Student: The target is the chaperone PapD from Yokenella regensburgei: MKLRGQVISAALGGALWLLGPTADATVTPDRTRVIFDAGQPSLSLTVINDDPTSPALAQAWLENEKGARTGLPLAVVPPVQRLEAGARSLVRITALPTASTLPADRESLFYFNLRGIPPRADKPNVLQLAVQTRVKLFWTDPAPVDDPAL

The starting minibinder is: DEELKTTIYLPGGMRIEITVDDDFVIIKLNDGTVFKIPLSDLKLDDDDTIKIIISIEDTDVIITLFIANSYEDD

Predicted complex (target, then binder):
Amino acid sequence: MKLRGQVISAALGGALWLLGPTADATVTPDRTRVIFDAGQPSLSLTVINDDPTSPALAQAWLENEKGARTGLPLAVVPPVQRLEAGARSLVRITALPTASTLPADRESLFYFNLRGIPPRADKPNVLQLAVQTRVKLFWTDPAPVDDPAL
Amino acid sequence: DEELKTTIYLPGGMRIEITVDDDFVIIKLNDGTVFKIPLSDLKLDDDDTIKIIISIEDTDVIITLFIANSYEDD
């Protein structure tokens, strides 16, 4: 378990005089690792806005192991959606044609990212918090591919 | 109440509680682990945000603190 962060002498002090959290933009996925079965064209996962009172935007995207967001053999749909307070919705991860070039004899590692963006504050100088969950996505062939007898 | 407090619920019963007060960012995990980070130690990114990364097995949780771009509207 690691804690990492950049350390900055923050300008937050003066802006923090306003009271209280106004929104919990906590959009989270239904799993802490994603297994994409190579034999399937897509997979769906549930995303949840746990805030009982506030809506949020849910942003979803993929990265390869090196952090690149383009040229991937997988796509996520939708990349952005609004979730009402307490709402659940789906994100679909779809294999693109280039996924056929991924190795069949070992896993490939990607990352699924989900970020909740809180609504714009209606008071000035309110400190807000956004949470991003970055989850390992394994492209796997978990069963041996039987040679088709046909 | 002069604190920003939120709780993140992850599958598998993992919970992350985050409190931001005048002096600290306090992060509590459900196993009793506590990180207490002085605000004076935090550095703004190029976009005027503070980012904290918590890594747990196959998941990174990235917490971004920012000041809402709200004008005073009387």
């Amino acid at each position: 378990m690691k804690l990492r962060g950049q350390v900055i002498s923050a300008a937050l002090g003066g802006a923090l005089w306003l009271l209280g959290p106004t929104a919990d933009a906590t959009v989270t996925p239904d799993r802490t690792r994603v297994i994409f079965d190579a034999g399937q064209p897509s997979l769906s996962l549930t995303v949840i806005n746990d805030d009982p009172t506030s809506p949020a935007l849910a942003q979803a995207w993929l990265e390869n192991e090196k952090g690149a967001r383009t040229g991937l053999p997988l796509a996520v749909v939708p990349p952005v959606q609004r979730l009402e307070a307490g709402a659940r919705s789906l994100v679909r991860i779809t294999a693109l044609p280039t996924a056929s070039t991924l190795p069949a004899d070992r896993e490939s590692l990607f990352y699924f990212n989900l970020r909740g963006i809180p609504p714009r504050a209606d008071k000035p100088n309110v400190l807000q918090l956004a949470v991003q969950t970055r989850v390992k996505l394994f492209w796997t062939d978990p069963a041996p591919v039987d040679d088709p007898a046909l | 109440d002069e604190e920003l407090k939120t709780t993140i619920y992850l599958p598998g019963g993992m919970r992350i509680e985050i409190t931001v007060d005048d002096d600290f960012v306090i992060i509590k995990l459900n196993d009793g682990t506590v990180f207490k980070i002085p605000l004076s130690d935090l550095k703004l990114d190029d976009d005027d945000t503070i980012k904290i990364i918590i890594s747990i097995e196959d998941t990174d949780v990235i917490i971004t603190l920012f000041i809402a771009n709200s004008y005073e509207d009387d």

Where do they meet?

Tutor: Binder residues 58 to 68 pair backbone to backbone with the target's strand from V126 to K136. Binder side chains cover target L127, L129 and V131, and another patch holds the target's N-terminal stretch. Every structure and binding outcome here is computed; none is measured.

Student: The first variant has I to V at position 8, L to A at 42 and F to Y at 66. I8 rests on target V131, L42 grazes target residues 6 to 9, and F66 lies against target P118, Q128 and L129. Harmful or helpful?

Tutor: Harmful, as predicted. Y66 hydrogen-bonds to target Q128 but leaves P118 and L129, V8 adds target T26, and A42 loses touch. Lost nonpolar packing may outweigh the new bond.

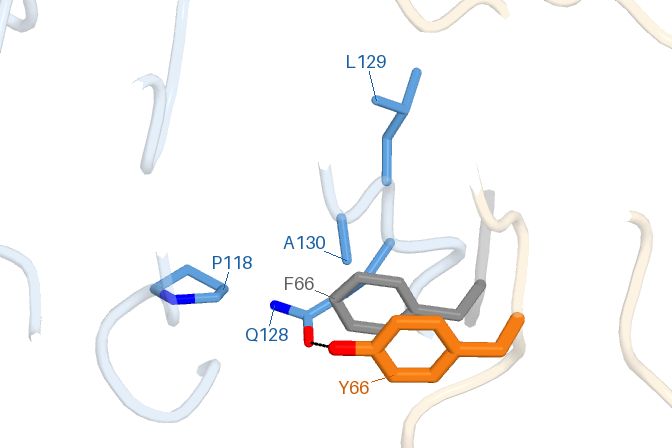
F to Y at 66 near target P118, Q128 and L129, with the old side chain gray, the new orange and target residues blue. Throughout, dashed lines are the polar contacts of just the one model drawn; a bond that most other predictions lack is treated as absent in the text.

Student: Take L to S at 4, I to V at 54 and S to R at 55. L4 covers target L127, I54 skims target K2 and L3, and S55 pairs with K2's backbone. Does this bind less well?

Tutor: Yes, far less well in the prediction. The binder shifts, S4 trades L127 for a hydrogen bond to target T22, and V54 and R55 hold nothing. Uncovering a leucine is probably costly.

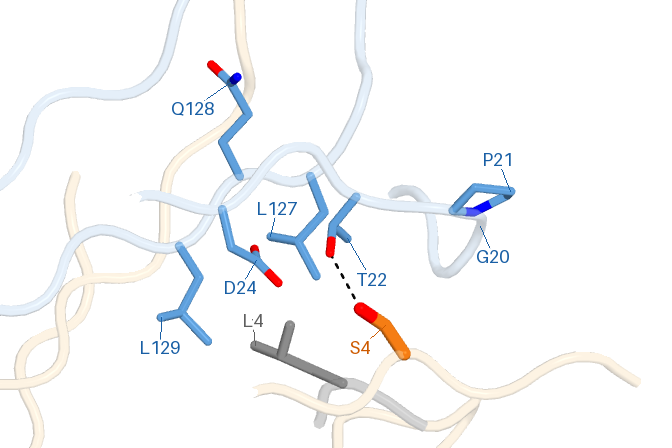
L to S at 4, near target T22 and L127.

Student: Try K to E at 5, D to N at 31 and K to M at 43. K5 brushes target P21 and D24, D31 brushes target M1, and K43 makes backbone bonds with target V7 and I8. Tighter or looser?

Tutor: Predicted looser. N31 and M43 lose contact, and the hold on the target's N-terminus loosens. E5 also puts an acid near target D24, which may contribute.

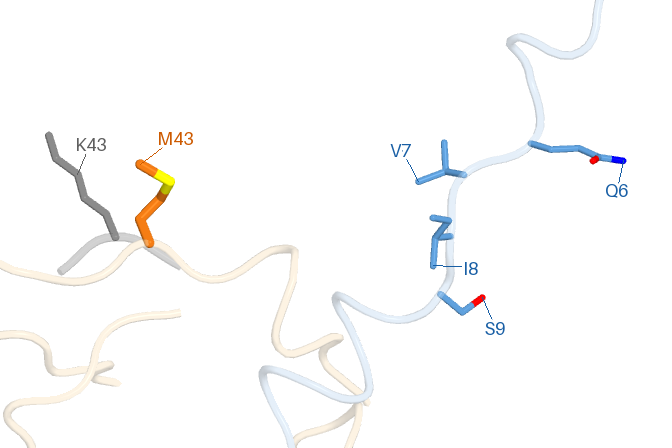
K to M at 43, near target V7 and I8.

Student: What happens to binding with D to W at 1, D to V at 41 and S to D at 55? D1 touches nothing steadily, D41 grazes target V7, and S55 pairs with target K2.

Tutor: It likely goes down. W1 and V41 find no partner, D55 loses the pairing, and backbone bonds to target R4 and I8 vanish. The N-terminal patch seems easily disturbed.

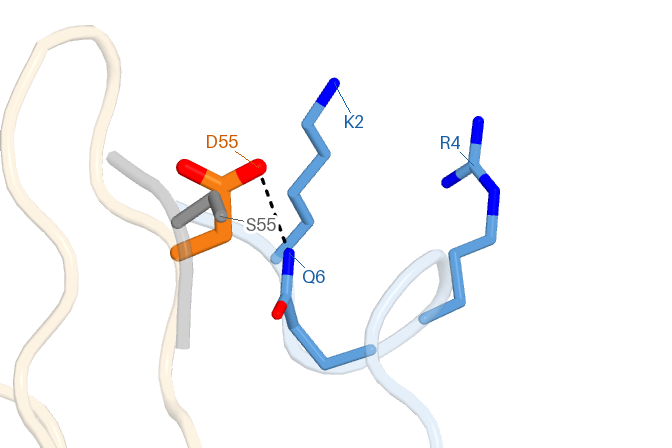
S to D at 55, near target K2 and R4.

Student: Consider L to E at 39, D to M at 45 and K to D at 51. All lie loosely by the target's N-terminal stretch, respectively near I8, Q6 and R4. Harmful or helpful?

Tutor: Computed to be harmful. E39 only grazes target S9, M45 and D51 lose touch, and packing against target M1, L3 and V7 slips. Even peripheral residues may help position that stretch.

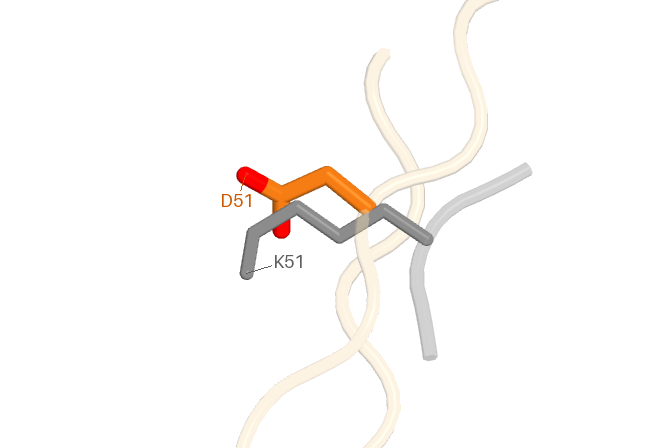
K to D at 51, with no target residue close enough to draw.

Student: How about I to M at 50, Y to F at 71 and E to M at 72? I50 meets target L12, Y71 skims target P124, and E72 is free. Does it bind less well?

Tutor: No, about as well in the model, so the working design stays. None of the new residues holds the target, suggesting that position 50's contact with L12 is dispensable.

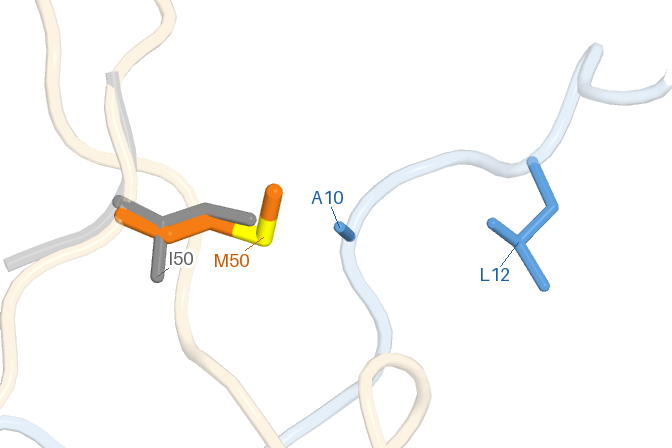
I to M at 50, near target A10 and L12.

Student: Next is K to F at 5, I to W at 18 and I to M at 62. K5 brushes target P21 and D24, I18 brushes target L129, and I62 pairs with target Q132 and leans on R134. Tighter or looser?

Tutor: Far looser, by prediction. The complex is too uncertain to read contacts from. Tryptophan might crowd the binder's core, but that is a guess.

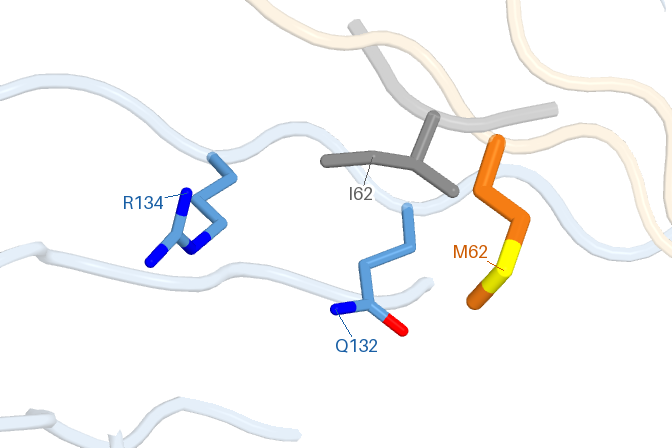
I to M at 62, near target Q132 and R134.

Student: What happens with L to I at 42, K to A at 43 and S to P at 70? L42 grazes target residues 6 to 9, K43 bonds to target V7 and I8, and S70 skims target P124 and N125.

Tutor: Binding likely goes down. All three lose contact, and binder I53 releases target R4. Those lost bonds used K43's backbone, so its side chain may matter by shaping the loop.

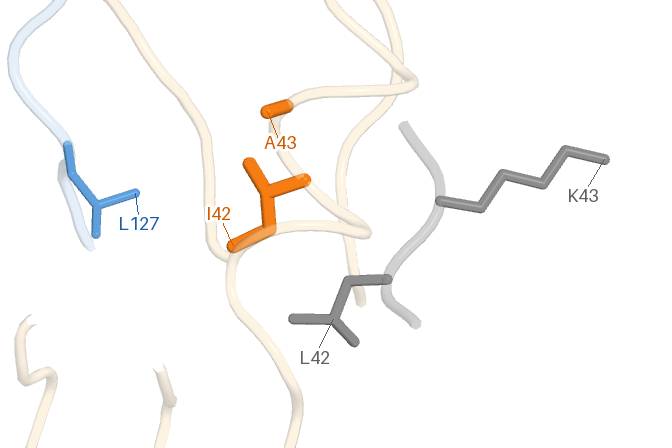
L to I at 42 and K to A at 43, with the old binder laid onto the new pose and target L127 drawn.

Student: Take T to H at 7, Y to H at 9 and L to W at 42. They lightly touch the target: T7 at T26, Y9 at T28 and D50, L42 at residues 6 to 9. Harmful or helpful?

Tutor: Harmful in the model. The histidines add nothing, W42 loses contact, and packing on target M1 and L3 goes. Tryptophan may fit this loop poorly.

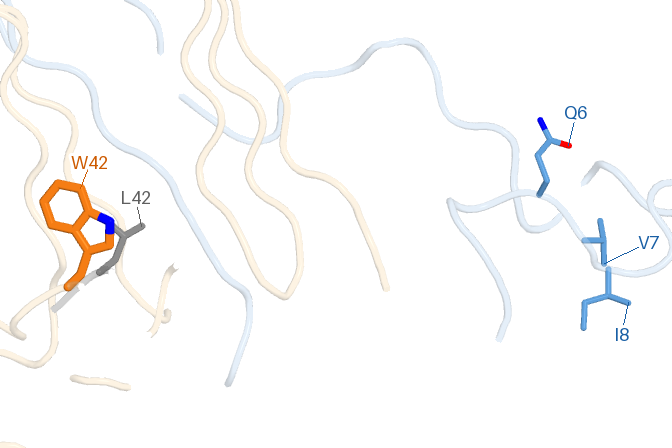
L to W at 42, near target Q6, V7 and I8.

Student: Try T to F at 7, F to I at 66 and S to A at 70. T7 grazes target T26, F66 covers target P118, Q128 and L129, and S70 skims target P124 and N125. Does it bind less well?

Tutor: Yes, it is predicted far weaker. F7 and A70 make only glancing contact, while I66 keeps its backbone bond but loses the packing. Like tyrosine, isoleucine seems a poor substitute for phenylalanine here.

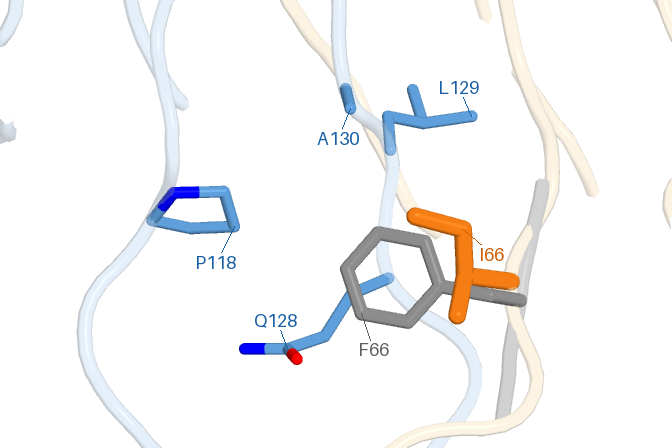
F to I at 66, near target P118, Q128 and L129.

Student: Consider L to Y at 10, I to V at 18 and S to P at 70. Their target contacts are faint: L10 with T28 and T133, I18 with L129, S70 with P124 and N125. Tighter or looser?

Tutor: Predicted tighter, and this becomes the working design. Y10 nestles against target T28, P29, T32 and T133, hydrogen-bonding to T133. V18 settles onto target L129, while P70 only brushes N125. A ring with a hydroxyl plausibly suits that threonine-rich patch, though no replacement is isolated.

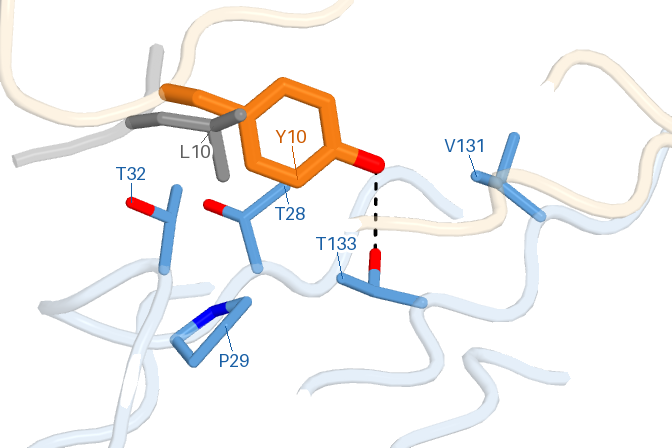
L to Y at 10, among target T28, P29, T32 and T133.

Student: From there, what happens with F to V at 35, L to R at 42 and E to P at 72? F35 and L42 now lack steady target contacts, and E72 grazes target P124.

Tutor: Binding likely falls sharply. The binder sits differently, with none of the three engaged. Contacts don't explain this; the binder's own fold may suffer.

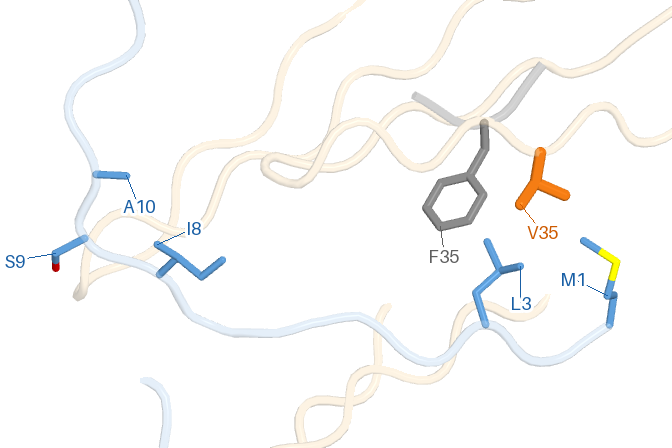
F to V at 35, with target M1, L3 and I8.

Student: Next is I to Y at 8, E to N at 17 and D to R at 46. Only I8 touches the target, at V131. Harmful or helpful?

Tutor: Very harmful, by prediction. Y8 adds target T26 and T28, but binder V20 and I67 come off target L127. The larger ring may push the binder out of place.

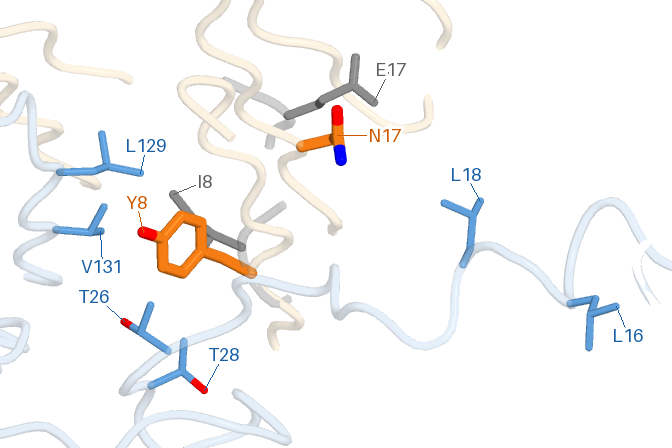
I to Y at 8 and E to N at 17, with target T26, T28 and V131.

Student: Take F to V at 35, D to N at 46 and K to R at 51, none steadily touching the target. Does it bind less well?

Tutor: Yes, less well as modelled. They still make no contact, but binder I67 leaves target L127. Both variants with V35 fare poorly, hinting that phenylalanine supports the fold.

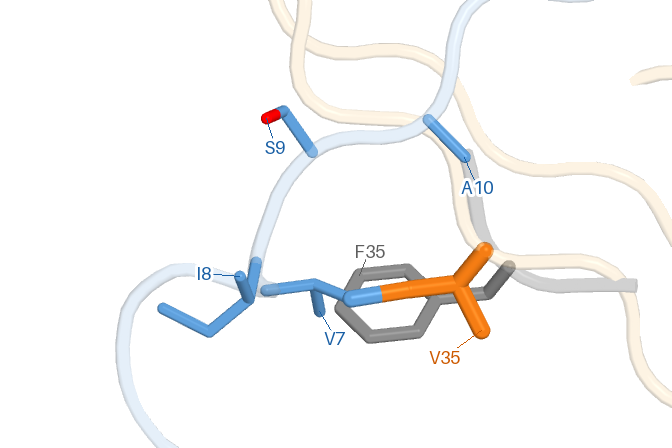
F to V at 35, with target V7, I8 and S9.

Student: What about just E to L at position 3, which has no steady target contact? Tighter or looser?

Tutor: Predicted tighter, so L3 joins the working design. It lightly touches target L19, T22 and L127. This replacement alone earns the credit, probably because leucine suits those largely nonpolar neighbours better than a charge does.

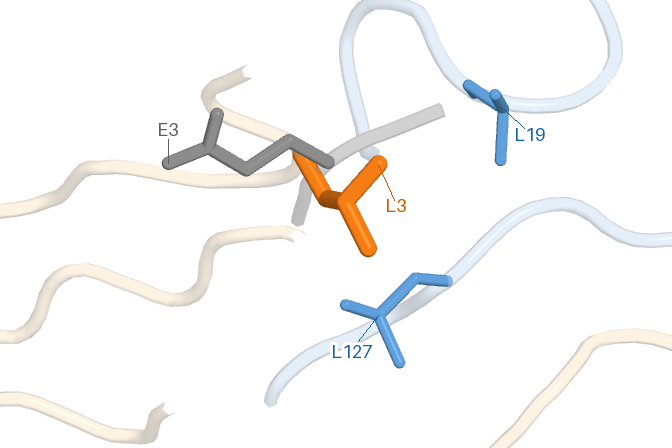
E to L at 3, near target L19 and L127.

Student: What happens with D to K at position 58? D58 forms salt bridges with target R33 and K136, and a backbone bond with K136.

Tutor: Binding likely stays put, and D58 is kept. K58 loses those bonds and puts a like charge near R33, but binder F66 gains target A130, and Y71 gains target R115 and I117. These may compensate.

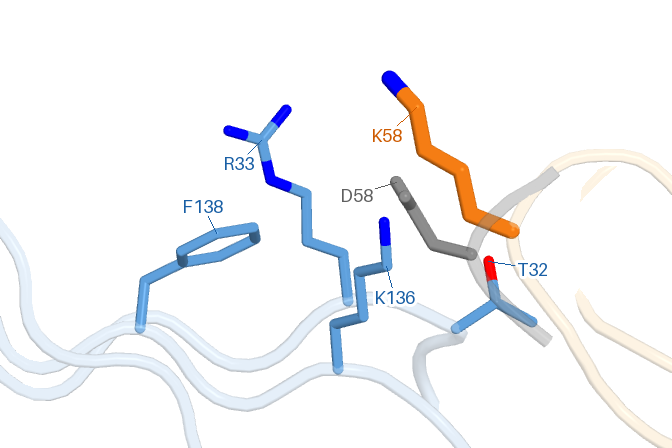
D to K at 58, near target R33 and K136.

Student: Try L to M at 3, D to W at 58 and L to A at 65. Binder L3 brushes target L19, T22 and L127, D58 bridges to target R33 and K136, and L65 covers target L129. Harmful or helpful?

Tutor: Predicted to be very harmful. M3 drifts from L127, W58 rests against R33 and K136 without salt bridges, and both A65 and binder V18 lose their grip on L129. Since position 58 tolerates lysine, I suspect the uncovered L129.

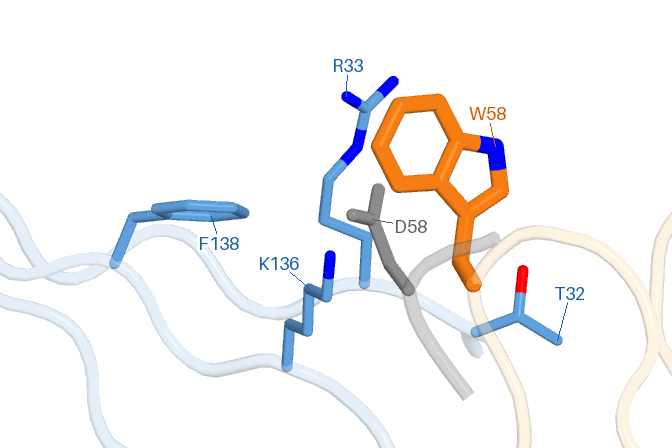
D to W at 58, near target R33 and K136.

Student: Consider D to S at 1, Y to R at 9 and A to S at 68. D1 grazes target L19, Y9 grazes target T28 and D50, and A68 pairs with target V126 and touches Q128. Does it bind less well?

Tutor: No, it is predicted to bind better, and all three are kept. S68 hydrogen-bonds to target A121 and Q128 and extends the backbone pairing to N125. R9's backbone bonds to target T28, while S1 is free. Serine's small hydroxyl plausibly secures this end of the strand, though the credit can't be divided.

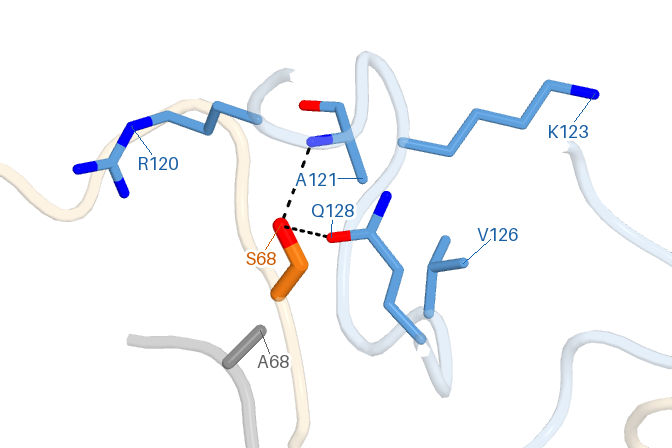
A to S at 68, near target A121, V126 and Q128.

Student: Which design is best overall?

Tutor: That last one, with a confident modelled interface and predicted binding far better than the start: SELLKTTIRYPGGMRIEVTVDDDFVIIKLNDGTVFKIPLSDLKLDDDDTIKIIISIEDTDVIITLFISNPYEDD

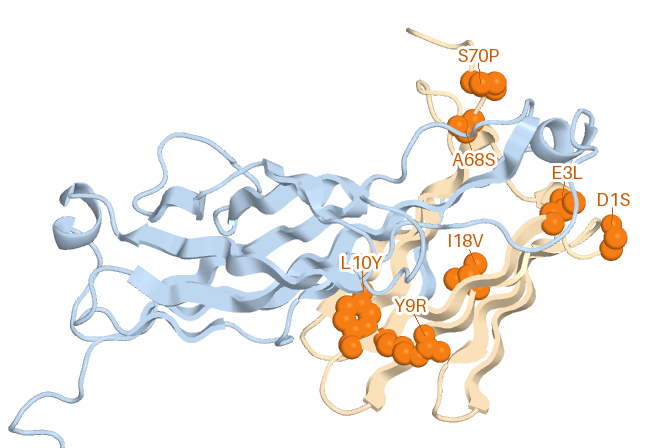
The final complex, target pale blue and binder pale orange, with side chains changed from the start as orange spheres.

Student: So what does this target want?

Tutor: The predictions favor a binder strand paired along target N125 to R134, with nonpolar cover for target L127, L129 and V131 from binder L3, L4, I8, V18, V20, I63, L65 and I67. They favor phenylalanine at 66, tyrosine at 10 against the target's threonines, and serine at 68 for hydrogen bonds. Binder F35, L42, K43 and S55 seem worth keeping for the hold on the target's N-terminal stretch, whereas D58's salt bridges look negotiable.

They argue against shrinking the leucines at 4 and 65, putting large rings at 8, 18 or 42, and returning an acid to 3. Most of these lessons come from grouped replacements, so they remain inferences.